# A nanobody against a glycerol operon regulatory protein

The target was the glycerol operon regulatory protein of Paenibacillus larvae, possibly just one domain of it.

Target sequence: MTKVVDNMLKTLEKSLDLLEHFTEETPSWGVRELAKKMGLSHSIVYRILATYKKRGYLRQNPDTKKYELGLKFWGFGRLVQVG

Starting nanobody sequence: QVQLVESGGGLVQAGGSLRLSCAASGSTYSFLFMGWYRQAPGKQRDFLAVISKGGDTMYADSVKGRFTISRDNAKNTAYLQMNSLKVEDTAVYYCNAMRISELRISYWGQGTQVTVSS

The site combined a helical surface around target W74, strand residues including R59 and L69, and loops carrying E24 and Q81. Numbering ran sequentially along each chain, without an antibody numbering scheme.

All structures and binding outcomes here were computed, and none was measured. Each step made replacements in the nanobody and was compared with the reference, the best design up to that point.

## CDR1 and CDR2 beside the strands

The first step changed D to G at position 56. This CDR2 aspartate had formed a salt bridge with target R59 and lain against R59 and L71. The variant came out far behind in the prediction. Glycine scarcely reached either residue, and losing both the charge pair and the packing probably explained the drop.

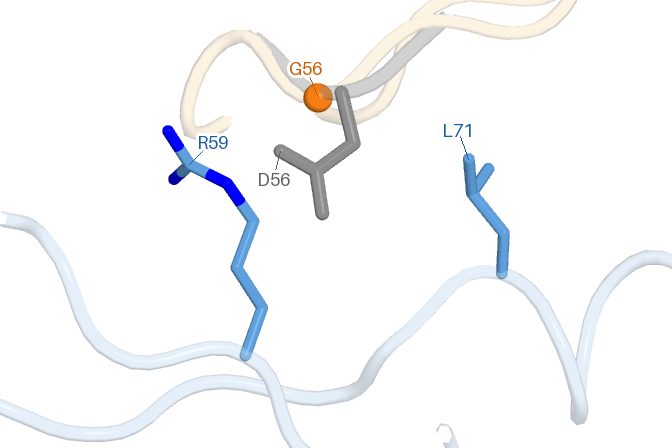
D to G at position 56 near R59 and L71, with the old side chain gray, the new one orange and target residues blue. In every panel, a dashed line is a polar contact in that particular model; a bond that most other predictions lack is treated as absent in the text.

Next came L to M at position 32 in CDR1 and M to T at position 98 in CDR3, which had rested on target L69 and W74, respectively. Together they came out behind. M32 still met L69, but T98 left W74 and only grazed target Q81. Threonine may have been too short to cover the ring, though either replacement could have contributed.

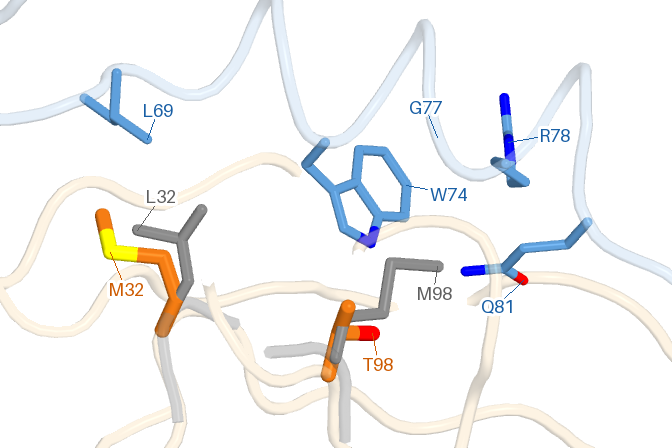
L to M at position 32 and M to T at position 98, with target L69, W74, G77, R78 and Q81.

Nanobody Y29, in CDR1, had lain against target E24 and E25. Changing Y to E at position 29 put the design far behind in the prediction. The new carboxylate sat close to E24, suggesting repulsion between like charges.

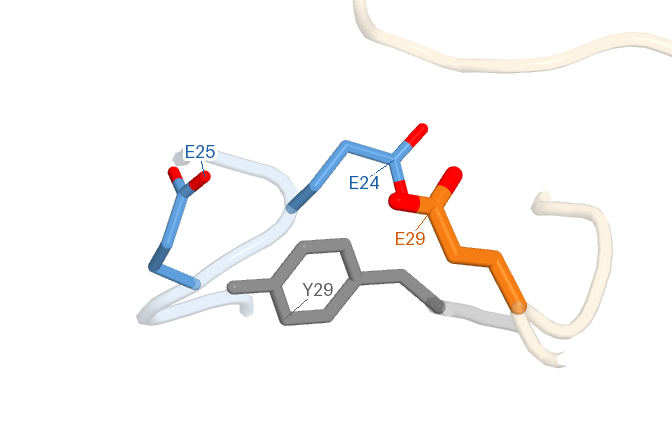
Y to E at position 29, with target E24 and E25.

Another step combined S to V at position 52 with S to P at position 106. S52 in CDR2 had brushed target R59 and L71, while S106 in CDR3 had hydrogen-bonded to Q81. The pair came out behind. V52 settled against L71 and P106 against Q81, but proline could not donate a hydrogen bond, which may have outweighed the added packing.

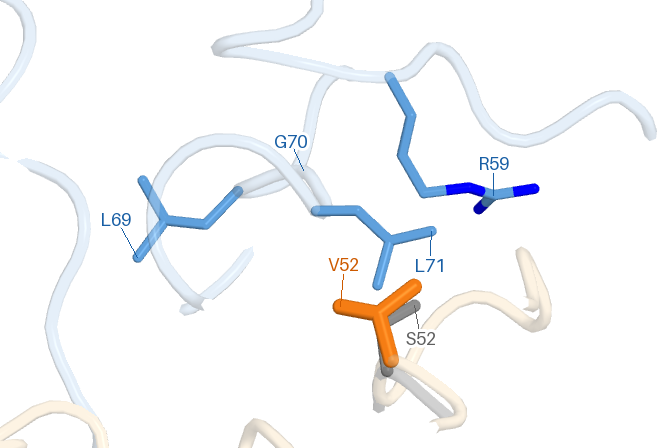
S to V at position 52, with target R59, L69, G70 and L71.

## CDR3 and CDR1 along the helix and loops

Within CDR3, I to F at position 100 accompanied R to M at position 104. I100 had touched target T23, E24 and L69, and R104 had leaned on V80. This design came out ahead in the prediction and became the reference, carrying both replacements forward.

F100 made only glancing contact with target F22, E24 and L69. M104 lay against G77 and Q81 and formed a backbone hydrogen bond with V82, while nanobody S106 drew closer to Q81. An uncharged, flexible side chain plausibly fitted the helix end better, although the two replacements were not separated.

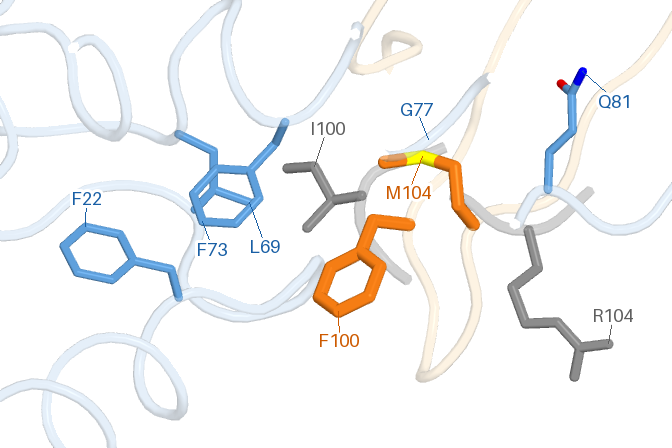
I to F at position 100 and R to M at position 104, with the old binder laid onto the new pose, near target F22, L69, F73, G77 and Q81.

Two aromatics followed, L to F at position 32 and S to Y at position 106. L32 had contacted target L69, and S106 now hydrogen-bonded to Q81 and, backbone to backbone, to V82. The prediction placed this variant far behind. F32 reached target T23 and E24 as well as L69, and Y106 bonded to the backbone of G77 and R78. However, nanobody positions 104 and 106 both lost their bonds to V82, so added bulk may have dislodged CDR3.

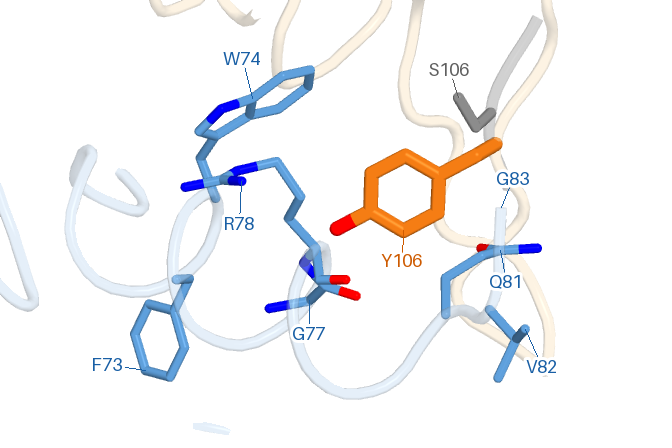
S to Y at position 106, with target F73, W74, G77, R78 and Q81 through G83.

Y to W at position 29 replaced a tyrosine that by now only skimmed target E24. It came out level with the reference and was not kept. Tryptophan skimmed E24 too, suggesting that this peripheral position accepted either uncharged ring.

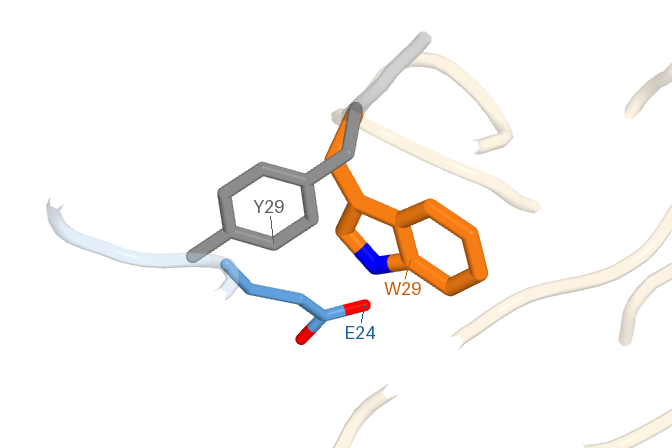
Y to W at position 29, with target E24.

L to T at position 32 exchanged the leucine resting on target L69. The design came out behind. T32 still touched L69, but the smaller, more polar threonine was probably a poorer partner for that hydrophobic side chain.

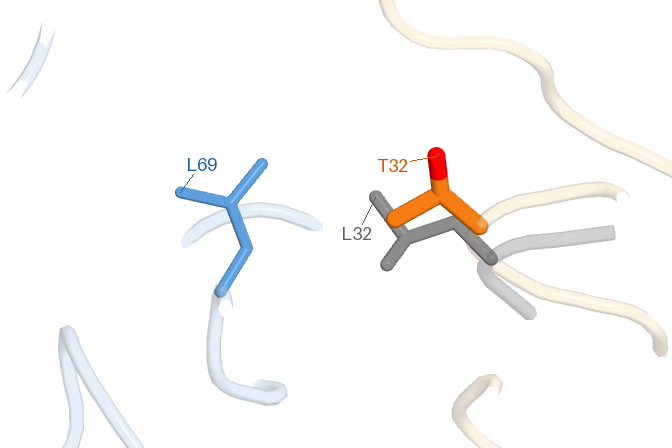
L to T at position 32, with target L69.

## CDR2 at target R59

D to W at position 56 was paired with M to T at position 58. D56 had held the salt bridge to target R59, and M58 had lightly touched W74. They came out far behind in the prediction, and the pose shifted. W56 spread over target R59, G70 and L71 and hydrogen-bonded to E68, while T58 met L71. As with glycine, the salt bridge was gone, and new contacts apparently failed to compensate, though T58 may have shared the cost.

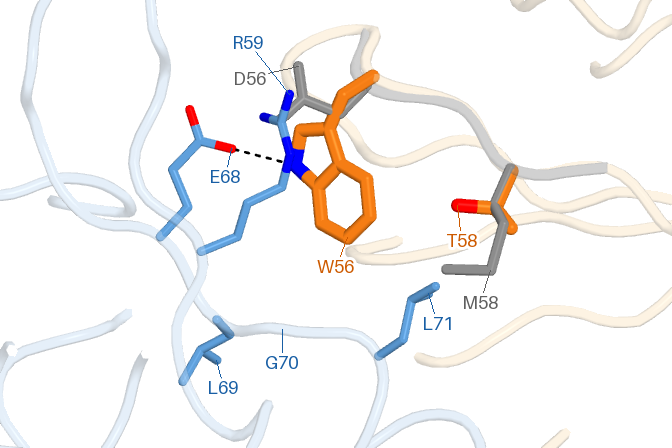
D to W at position 56 and M to T at position 58, with the old binder laid onto the new pose, near target R59 and E68 through L71.

## CDR3 and CDR1 around target L69 and V82

Next were F to K at position 100 and L to V at position 103. F100 had grazed target F22, E24 and L69, and L103 had grazed V82. The result was level, leaving the reference unchanged. K100 lay against L69 and V103 stayed marginal, suggesting that neither position carried much of the interface.

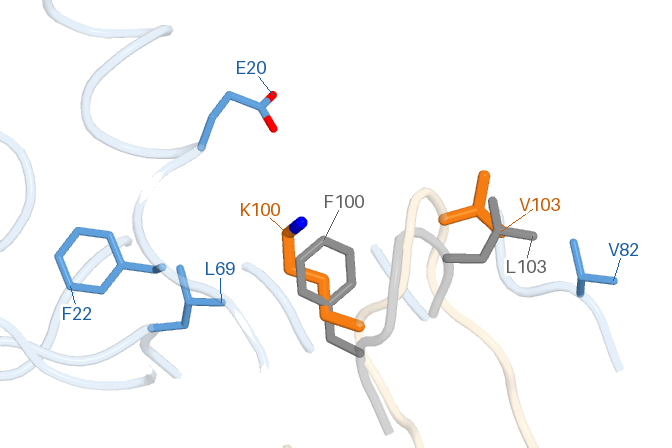
F to K at position 100 and L to V at position 103, with target E20, F22, L69 and V82.

In CDR1, L to P at position 32 came with F to M at position 33. L32 had touched target L69, while F33 had nestled among G70, L71, F73 and W74. This variant came out far behind, and its pose was too uncertain to assign contacts. Proline may have distorted the loop, or methionine may have filled the ring's place poorly.

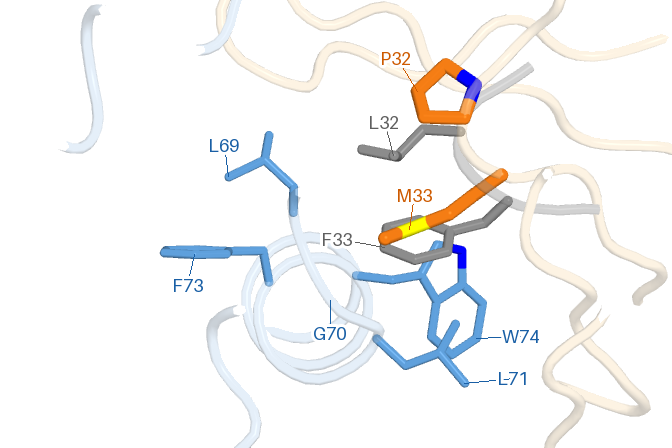
L to P at position 32 and F to M at position 33, with target L69, G70, L71, F73 and W74.

L to I at position 32 was then combined with M to R at position 104. L32 had met target L69, and M104 had covered G77 and Q81 while bonding to V82. The prediction left the pair far behind. I32 retained L69 and R104 retained the backbone bond, but the arginine moved onto V80. This fitted a preference for methionine, although isoleucine's different branching could also have mattered.

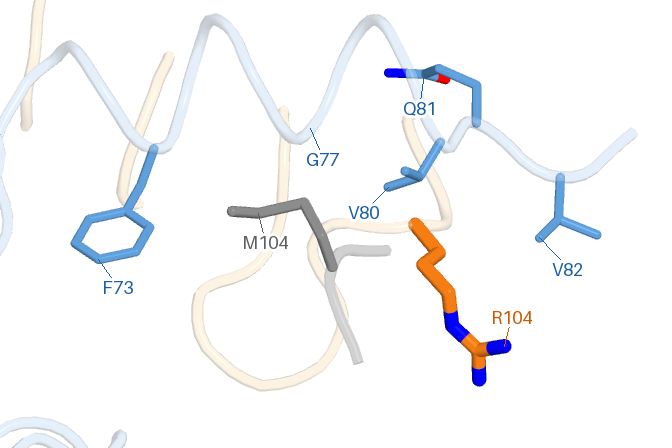
M to R at position 104, with target F73, G77, V80, Q81 and V82.

S to G at position 101 and L to F at position 103 altered CDR3 residues that had just brushed target E24 and V82, respectively. The design came out behind. Neither new residue kept a lasting hold on the target, but such faint lost contacts hardly explained the result.

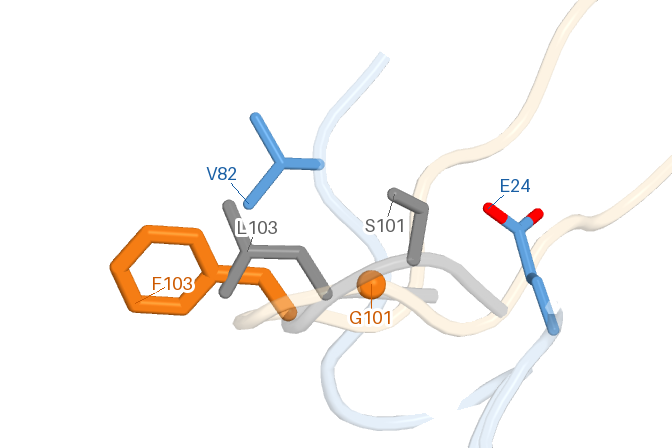
S to G at position 101 and L to F at position 103, with target E24 and V82.

L to Q at position 32 again replaced the partner of target L69, and it came out behind in the prediction. Q32 kept the contact, as threonine had, so leucine's shape and nonpolar surface probably mattered more than simply reaching L69.

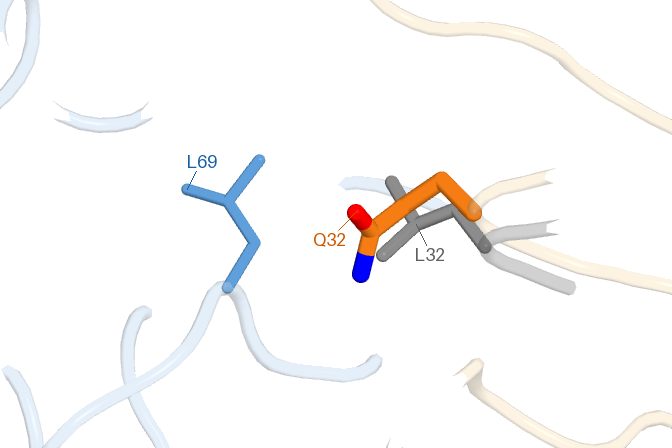
L to Q at position 32, with target L69.

## CDR2 and CDR3 at the edges of the site

G to F at position 54 replaced a CDR2 glycine whose backbone had hydrogen-bonded to target R59. It came out ahead in the prediction and became the reference. The backbone bond disappeared, but F54 lay against target P27, R59 and E68. The ring probably covered surface that glycine had left open, including proline and the nonpolar stems of the charged side chains.

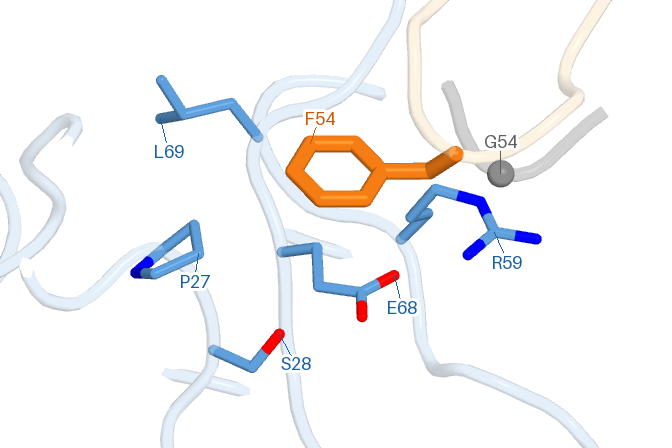
G to F at position 54, with target P27, S28, R59, E68 and L69.

L to V at position 103 returned alongside S to D at position 106. L103 had lightly touched target V82, and S106 had bonded to Q81 and V82. This pair came out behind. V103 drifted from the target, D106 touched Q81 without either hydrogen bond, and nanobody M104 lost G77, Q81 and V82. Since valine had appeared in a level variant earlier, aspartate was the likelier cause.

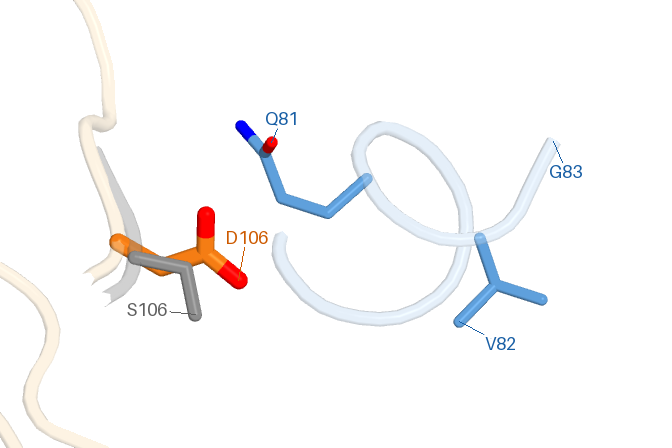
S to D at position 106, with target Q81, V82 and G83.

## The whole interface

The best design carried G to F at position 54, I to F at position 100 and R to M at position 104. It came out far ahead of the start in the prediction, with a confidently modelled interface.

Final nanobody sequence: QVQLVESGGGLVQAGGSLRLSCAASGSTYSFLFMGWYRQAPGKQRDFLAVISKFGDTMYADSVKGRFTISRDNAKNTAYLQMNSLKVEDTAVYYCNAMRFSELMISYWGQGTQVTVSS

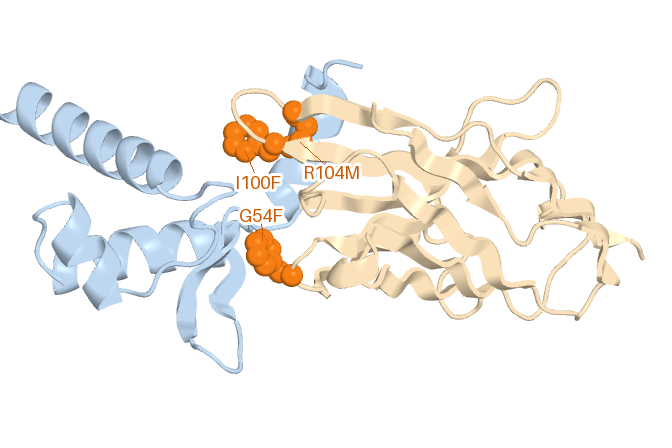
The final complex, with the target pale blue, the nanobody pale orange and side chains differing from the start as orange spheres.

The predictions favored a hydrophobic core around target W74, supplied by nanobody F33, F47, V50, M58 and M98. Beside it, target R59 was best served by an acidic side chain at position 56 and an aromatic ring at 54. At the helix end, the favored arrangement had uncharged methionine at 104 and small, hydrogen-bonding serine at 106, both bonded to the backbone of target V82. Nanobody R99 also paired with target E24, and Y37 hydrogen-bonded to R78, though neither was varied.

Leucine remained the preferred residue at position 32, while position 100 appeared more tolerant. The predictions argued against negative charge near target E24, removing the salt bridge to R59, and combinations that thinned the core or broke the CDR3 hydrogen bonds to Q81 and V82.